The target is a WYL domain-containing protein from Sphingopyxis sp. GW247-27LB.

Target sequence: MIAFSDDTYPLRFVYRNHRGETSEREARPMKIFFGSNEYHPEKQWPMEAFDLAKGDVSVFAMRDMLDMLP

Starting antibody Fv, with heavy and light chains each numbered sequentially: VH: QVQLVQSGAEVKKPGSSVKVSCKASGGTFSRLVISWVRQAPGQGLEWMGWIVISSGMTNYAQKFQGRVIITADESSNTAYMELNSLKSEDTAVYYCAKHTRVYDLENEDGDTSVLDIWGQGTMVTVSS VL: DIVLTQTPLSLPVSLGDQASISCRSSQSLVHSNGNTYLHWYLQKPGQSPKLLIYKVSNRASGVPDRFSGSGSGTDFTLKISRVEAEDLGVYFCSQFLYGGMFTFGAGTKLELK

Folding the sequences together gives this model.
Amino acid sequence: MIAFSDDTYPLRFVYRNHRGETSEREARPMKIFFGSNEYHPEKQWPMEAFDLAKGDVSVFAMRDMLDMLP
Amino acid sequence: QVQLVQSGAEVKKPGSSVKVSCKASGGTFSRLVISWVRQAPGQGLEWMGWIVISSGMTNYAQKFQGRVIITADESSNTAYMELNSLKSEDTAVYYCAKHTRVYDLENEDGDTSVLDIWGQGTMVTVSS
Amino acid sequence: DIVLTQTPLSLPVSLGDQASISCRSSQSLVHSNGNTYLHWYLQKPGQSPKLLIYKVSNRASGVPDRFSGSGSGTDFTLKISRVEAEDLGVYFCSQFLYGGMFTFGAGTKLELK
Repeated sequence: MIAFSDDTYPLRFVYRNHRGETSEREARPMKIFFGSNEYHPEKQWPMEAFDLAKGDVSVFAMRDMLDMLP
Repeated sequence: QVQLVQSGAEVKKPGSSVKVSCKASGGTFSRLVISWVRQAPGQGLEWMGWIVISSGMTNYAQKFQGRVIITADESSNTAYMELNSLKSEDTAVYYCAKHTRVYDLENEDGDTSVLDIWGQGTMVTVSS
Repeated sequence: DIVLTQTPLSLPVSLGDQASISCRSSQSLVHSNGNTYLHWYLQKPGQSPKLLIYKVSNRASGVPDRFSGSGSGTDFTLKISRVEAEDLGVYFCSQFLYGGMFTFGAGTKLELK
């Protein structure tokens, strides 16, 4: 597990959701670990981050983070 | 289902600090995001900041940066807002409010949060 | 900073009137995902604010259908088709899109003539 500090700079990226739709996301990373969950049963690197547009924590599959934006 | 109960009214002198508490019940505290909003007498709502309980991550409105500290204590299910260097214009009712996710039935990426569950408010009076 | 400008600041009405409240944003509230993040709250006298409408036009649970929201981009309207006594109070528009921050308009006080 990789944890981030509370003052982490927001990341901007293009993200592909489970339906294959892409959108720009802005999120402050919280932690990354190797594992699986109910949406991604194969082991991978989920990132927990505070999703600025949603005002809540989201879990991103790092493989679906298609493009990092400046 | 979640309920937020705040500490009682306070009277403070200019230059002092206040720490308002917000106790949550009826849910899982560690999964909450809590905002603080204030309202001066006869005035509108002014957002101050939020905290992600599970991590302690905060975000503050620029106006309050450097004067506000938002914290949480998971053992007591309580969030706190501390405002330092009080001035008479800080006289207001201070609210805590829970972020509630609202879902977009037509576009799942369209989810956002609103402030749906509010504490009862805490009157803080700053006078000489 | 995003500014939400509400008009009017005070709206005197008689019960049964139609009421219309405007909110204008200094920047578009449309996210790149196509969603518009403009919300409305009602604060009745002596109470905490309550969510009324989210994402422009969606009524929160328990909100009567006499409340409707509309608008796009930067210009938004809240309408009450027939004002009842329980509708009196201060209405705030709000955004949560930019910077992970809530912004509120200054409020519109709906009050009896």

All structures and binding effects described here are computed, not measured.

## Heavy 55, 59 and 111

What does heavy S55D/N59Y/D111A do? This mutant is predicted to bind worse and cannot be placed reliably on the target. In the parent sequence, heavy S55 and N59 only graze the target, while heavy D111 forms a salt bridge with target K54. Alanine cannot keep that bridge, and aspartate at heavy 55 would sit near acidic target D6, so either could contribute.

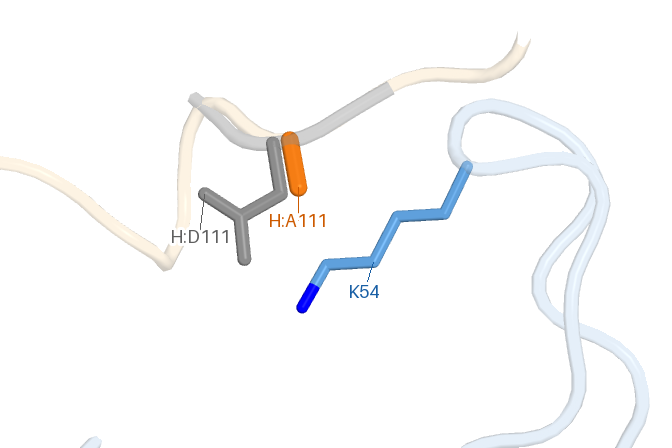
Heavy D111A beside target K54, with the old side chain gray, the new one orange and the target blue. Throughout, dashed lines are the polar contacts of just the one model drawn; the description keeps to bonds found in a majority of the models.

## Heavy 33 and 107, light 96

How does heavy V33I/N107S with light F96P fare? It is computed to be unfavorable, and its position is uncertain. Heavy V33 rests against target F50, light F96 against target A53 and G55, and heavy N107 is peripheral. Isoleucine might crowd target F50, or proline might distort light CDR3.

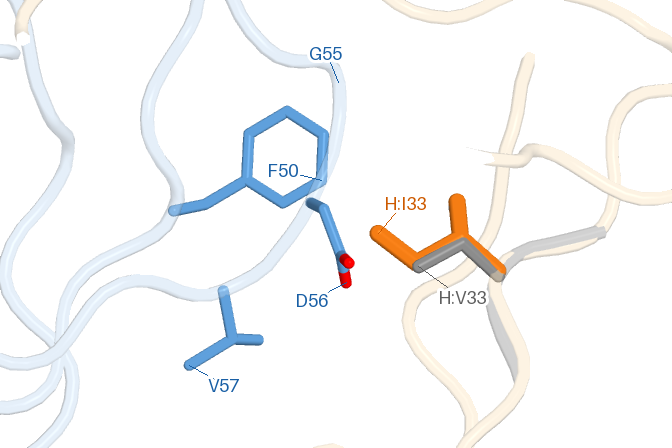
Heavy V33I, overlaid on the parent's pose, near target F50, G55, D56 and V57.

## Heavy 31 and 55

Does heavy R31I/S55F help? The pair is predicted to be deleterious, so the starting design remains the parent sequence. Heavy R31 has no lasting contact, and heavy S55 just brushes target D6 and M30. Both become hydrophobic, but with no dependable model of the mutant complex, the contacts cannot explain the result.

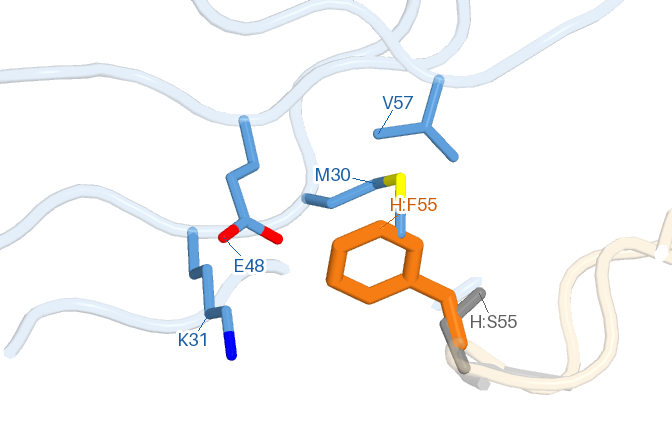
Heavy S55F, overlaid on the parent's pose, near target M30, K31, E48 and V57.

## Heavy 29, light 96 and 97

What follows from heavy F29S with light F96L/L97Q? The mutant is a better predicted binder and becomes the parent sequence. Light L96 keeps the contact with target G55 but gives up A53, light Q97 grazes target L52, and heavy 29 stays off the interface.

Elsewhere, heavy R31 gains a salt bridge to target E48 and contact with V57, and heavy V52 reaches target M30, while heavy E108 loses its bridge to target R19. These distant changes suggest that the antibody sits a little differently, though no single mutation can be credited.

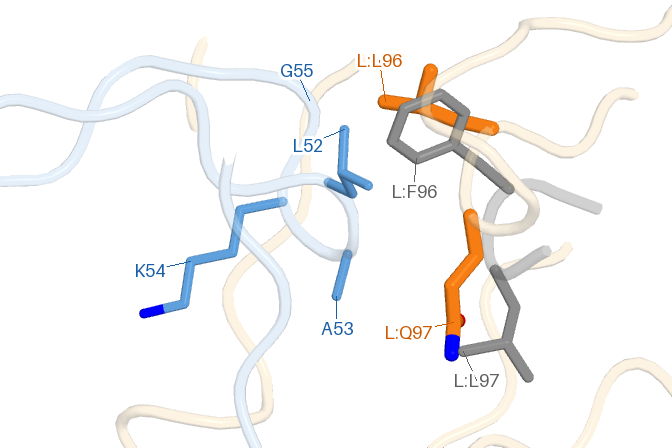
Light F96L/L97Q near target L52, A53, K54 and G55.

## Heavy 101 and 112

Is heavy R101I/T112V an improvement? No, it is predicted to bind worse. Heavy R101 forms a salt bridge with target D56 and hydrogen bonds to target S58 and the V57 backbone. Isoleucine lies against target K54 and D56 but makes none of those bonds, a likely cause of the decline. Heavy 112 stays marginal, and the bridges from heavy R31 and D111 also disappear.

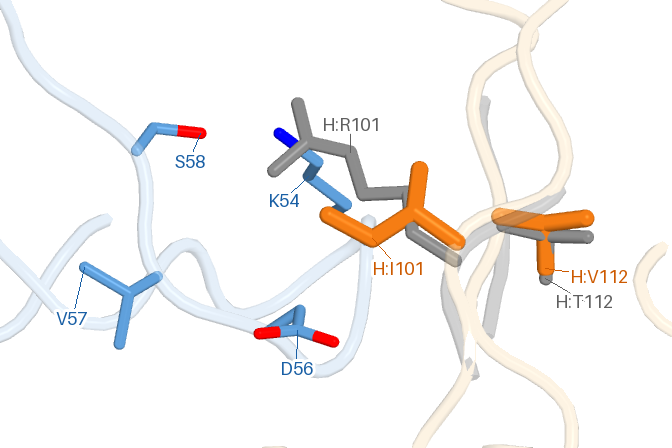
Heavy R101I/T112V near target K54, D56, V57 and S58.

## Heavy 29, light 96 and 97 again

What about heavy S29F with light L96F/Q97E? This is computed to be strongly unfavorable, with no clear binding arrangement. It restores both original phenylalanines and puts a negative charge where light Q97 skims target L52. Undoing the earlier changes may account for the loss, and glutamate may also be poorly suited beside a leucine.

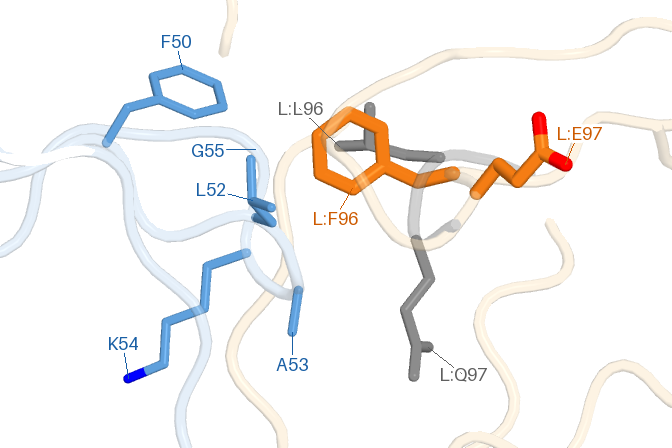
Light L96F/Q97E, overlaid on the parent's pose, near target F50 and L52 through G55.

## Heavy 57, 108 and 113

Can the interface accept heavy M57Y/E108Y/S113E? The mutant is a much poorer predicted binder, and its placement is unresolved. Heavy M57 lies against target R28 and M30, and the heavy E108 backbone bonds to target K54. Heavy S113 fits against target G55 and hydrogen-bonds to the backbone of K54 and G55. All three side chains grow, and the close fit at heavy 113 may be especially easy to disrupt.

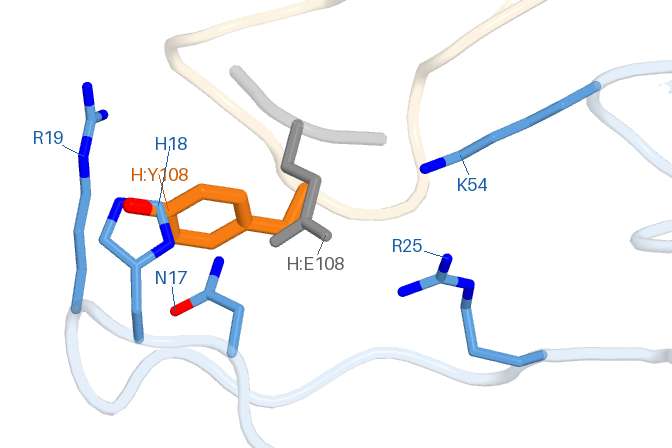
Heavy E108Y, overlaid on the parent's pose, near target N17, H18, R19, R25 and K54.

## Heavy 52, 111 and 113

How about heavy V52F/D111N/S113R? It is predicted to bind far worse and finds no convincing position. Heavy V52 nestles among target M30, F50 and V57, where a ring may not fit. Asparagine removes the charge that paired heavy D111 with target K54, and arginine at heavy 113 brings bulk and positive charge beside that same lysine.

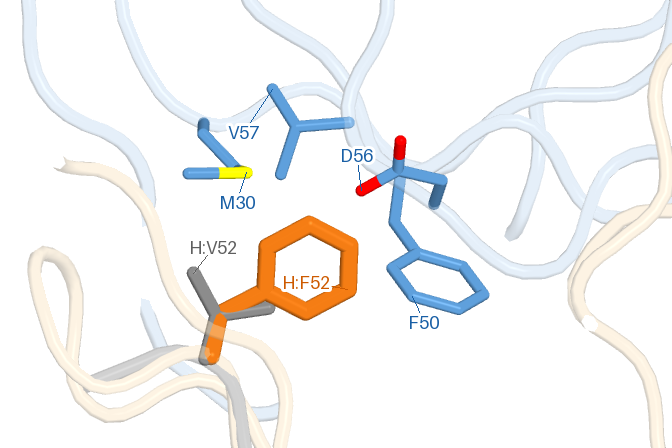
Heavy V52F, overlaid on the parent's pose, near target M30, F50, D56 and V57.

## Heavy 55 and 56

What is the effect of heavy S55F/G56R? It is predicted to be beneficial, and both mutations enter the parent sequence. Where serine only brushed target M30, phenylalanine spreads across target F4, S5, D6, M30 and K31, although heavy V52 loses M30. Heavy R56, like the glycine before it, just skims target D6. The ring's broad contact is the likelier source of the gain. Since heavy S55F was also in an unfavorable mutant, its value seems to depend on the surrounding sequence.

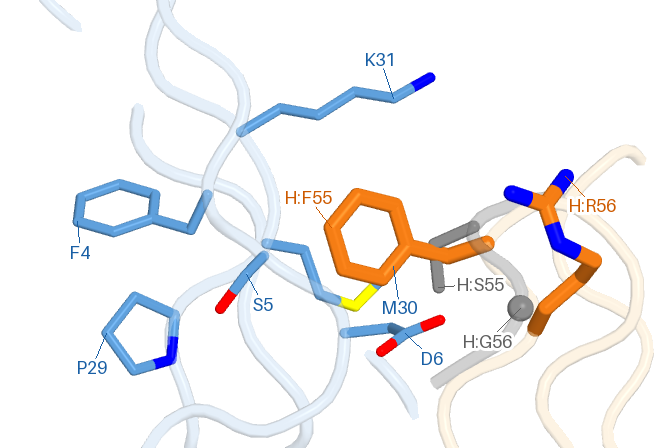
Heavy S55F/G56R near target F4, S5, D6, P29, M30 and K31.

## Light 31 and 100

Does light H31M/G100M add anything? The pair is computed to be unfavorable. Light M100 makes fuller contact with target L52 than glycine did, and light G99 gains a backbone hydrogen bond there. However, light 31 loses its contact with target A53, and heavy D109 loses a salt bridge to target R25. The losses apparently outweigh the gains.

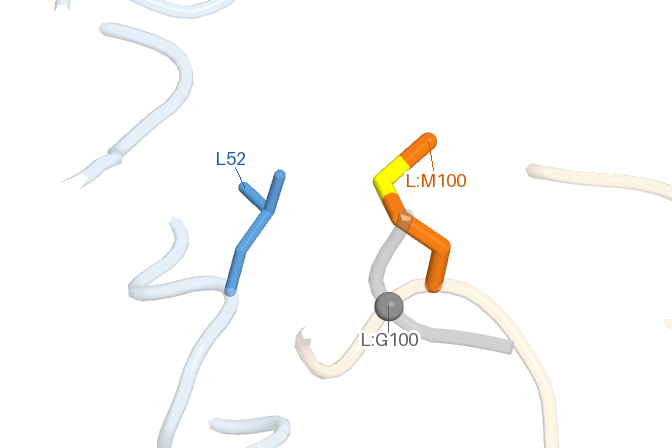
Light G100M beside target L52.

## Heavy 56 and 101

What happens with heavy R56F/R101A? The mutant is predicted to bind much worse, and no trustworthy complex emerges. Heavy R56 has little contact to lose, whereas alanine at heavy 101 cannot reproduce the bonds to target D56, V57 and S58. As with isoleucine, losing this arginine is the most plausible explanation.

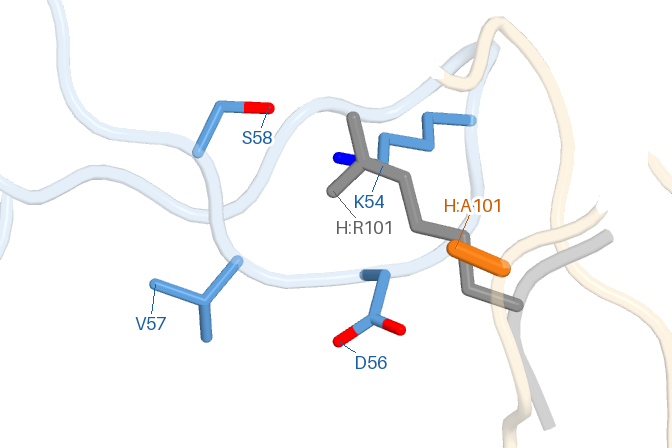
Heavy R101A, overlaid on the parent's pose, near target K54, D56, V57 and S58.

## Heavy 50, light 37

How does heavy W50R with light Y37G compare? It is predicted to be strongly deleterious. Arginine still touches target F50, as tryptophan did, but brings a positive charge close to target R28. Heavy T58 loses its backbone bond to that arginine, and heavy R101 loses its bridge to target D56. Repulsion is a reasonable suspect, though glycine at light 37 also removes a ring that grazed target A53.

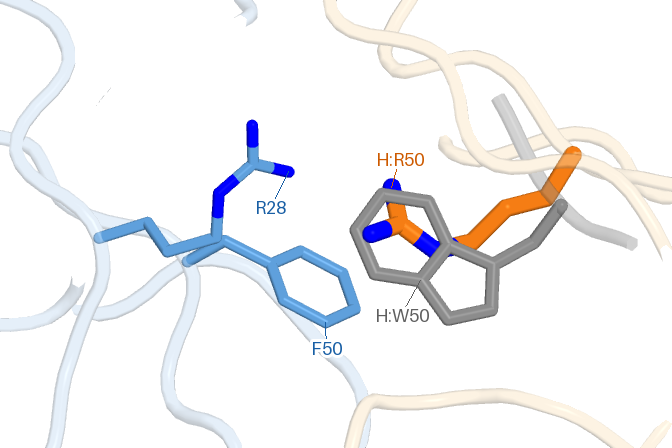
Heavy W50R near target R28 and F50.

## Heavy 31, light 29

What comes of heavy R31I with light L29V? This mutant is predicted to bind better and is carried forward as the parent sequence. Heavy R31 now contacts only target V57, its bridge to E48 having lapsed, whereas isoleucine lies against both. Light 29 has no direct contact before or after.

Light Y98 also gains a hydrogen bond to target E26, while heavy E108 and D109 lose bonds to target H18 and R25. A closer fit at heavy 31 may help, but the earlier result with R31I/S55F suggests that context matters here too.

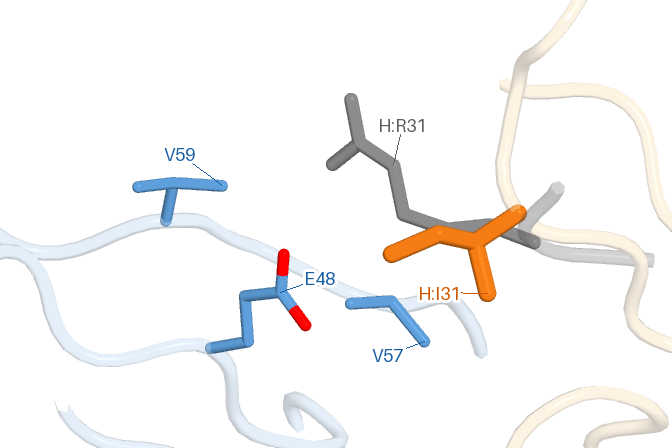
Heavy R31I near target E48, V57 and V59.

## Heavy 108, light 97 and 98

Would heavy E108R with light Q97D/Y98L do better? It is a poorer predicted binder. Heavy R108 keeps the backbone bond to target K54 but loses glutamate's hydrogen bond to target N17. Light Y98 lay against target E26 and L52 and bonded to E26, while leucine, lacking the hydroxyl, only grazes them. Light 97 remains marginal. New bonds from heavy N107 to target E21 and heavy D109 to target R25 seem not to compensate.

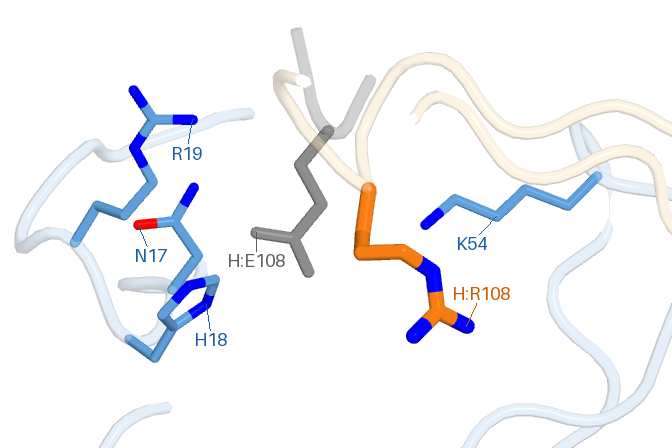
Heavy E108R near target N17, H18, R19 and K54.

## Heavy 33 and 99

Where does heavy V33R/H99T lead? It is computed to be highly unfavorable. Heavy R33 keeps contact with target F50 and even adds a salt bridge to target D56 and a hydrogen bond to the G55 backbone. But threonine loses the bond heavy H99 made to that backbone, heavy V52 leaves target F50, and heavy S113 loses its backbone pairing with target K54. A new salt bridge seems unable to offset a disturbed core.

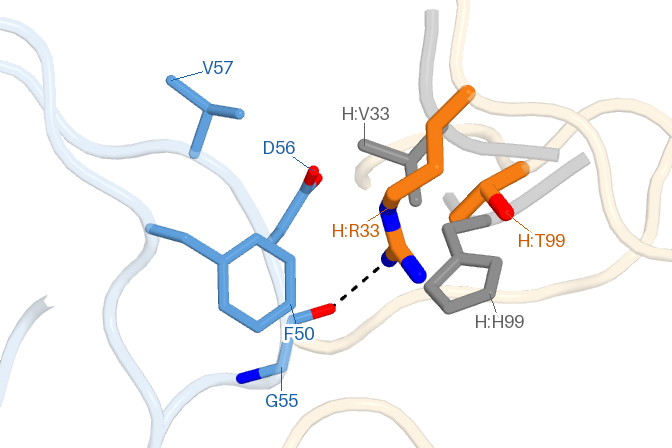
Heavy V33R/H99T near target F50, G55, D56 and V57.

## Heavy 101, light 98 and 99

Is heavy R101N with light Y98N/G99Y tolerated? It is predicted to bind far worse, with its placement left in doubt. Asparagine lacks the charge and reach of heavy R101 toward target D56, and is probably too short to replace light Y98 at target E26. Light G99 pairs backbone to backbone with target L52, an approach that tyrosine could obstruct.

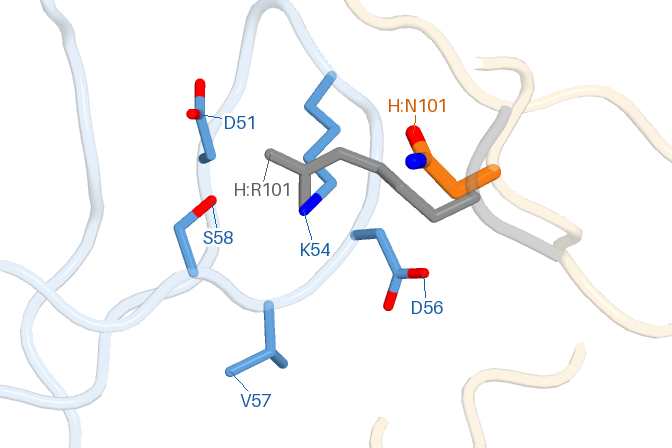
Heavy R101N, overlaid on the parent's pose, near target D51, K54, D56, V57 and S58.

## Heavy 113, light 99 and 100

What does heavy S113G with light G99K/G100H bring? The mutant is a far poorer predicted binder and has no well-defined position. Glycine removes the serine hydroxyl beside the backbone of target K54 and G55. Lysine and histidine add bulk where the light glycines approach target L52, and may also alter the loop's shape.

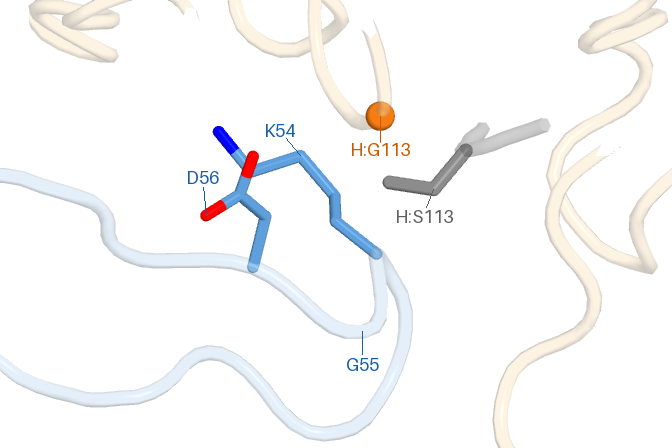
Heavy S113G, overlaid on the parent's pose, near target K54, G55 and D56.

The best design overall carries heavy F29S/R31I/S55F/G56R and light L29V/F96L/L97Q. It is predicted to bind far better than the start, with moderate confidence in the modelled interface.

Its sequence is: VH: QVQLVQSGAEVKKPGSSVKVSCKASGGTSSILVISWVRQAPGQGLEWMGWIVISFRMTNYAQKFQGRVIITADESSNTAYMELNSLKSEDTAVYYCAKHTRVYDLENEDGDTSVLDIWGQGTMVTVSS VL: DIVLTQTPLSLPVSLGDQASISCRSSQSVVHSNGNTYLHWYLQKPGQSPKLLIYKVSNRASGVPDRFSGSGSGTDFTLKISRVEAEDLGVYFCSQLQYGGMFTFGAGTKLELK

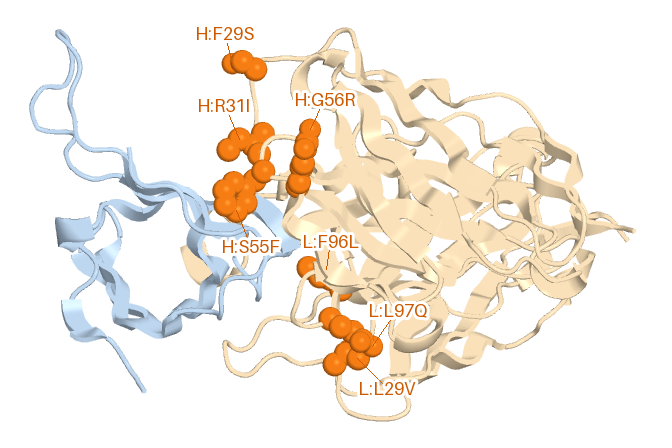
The final complex, with the target pale blue, the binder pale orange and side chains that differ from the start as orange spheres.

The predictions favor a binder that grips target F50 through S58 with both hydrophobic contact and hydrogen bonds. Heavy V33, W50 and V52 supply nonpolar side chains around target F50. Heavy H99 and the small, polar S113 bond to the backbone around target K54 and G55, with heavy D111 and light L96 against K54. Heavy 101 appears to need arginine to engage target D56, V57 and S58.

Around this core, the models favor phenylalanine at heavy 55 and methionine at heavy 57 near target M30, isoleucine at heavy 31 against target E48 and V57, and glutamate at heavy 108 for target N17. Light Y98 serves target E26 and L52, with glycines following it.

The predictions argue against positive charge facing target R28, extra bulk at heavy 33, 52 and 113 or light 99 and 100, and trading established backbone bonds for new side-chain contacts. Because every mutant combines several mutations, each of these preferences is an inference.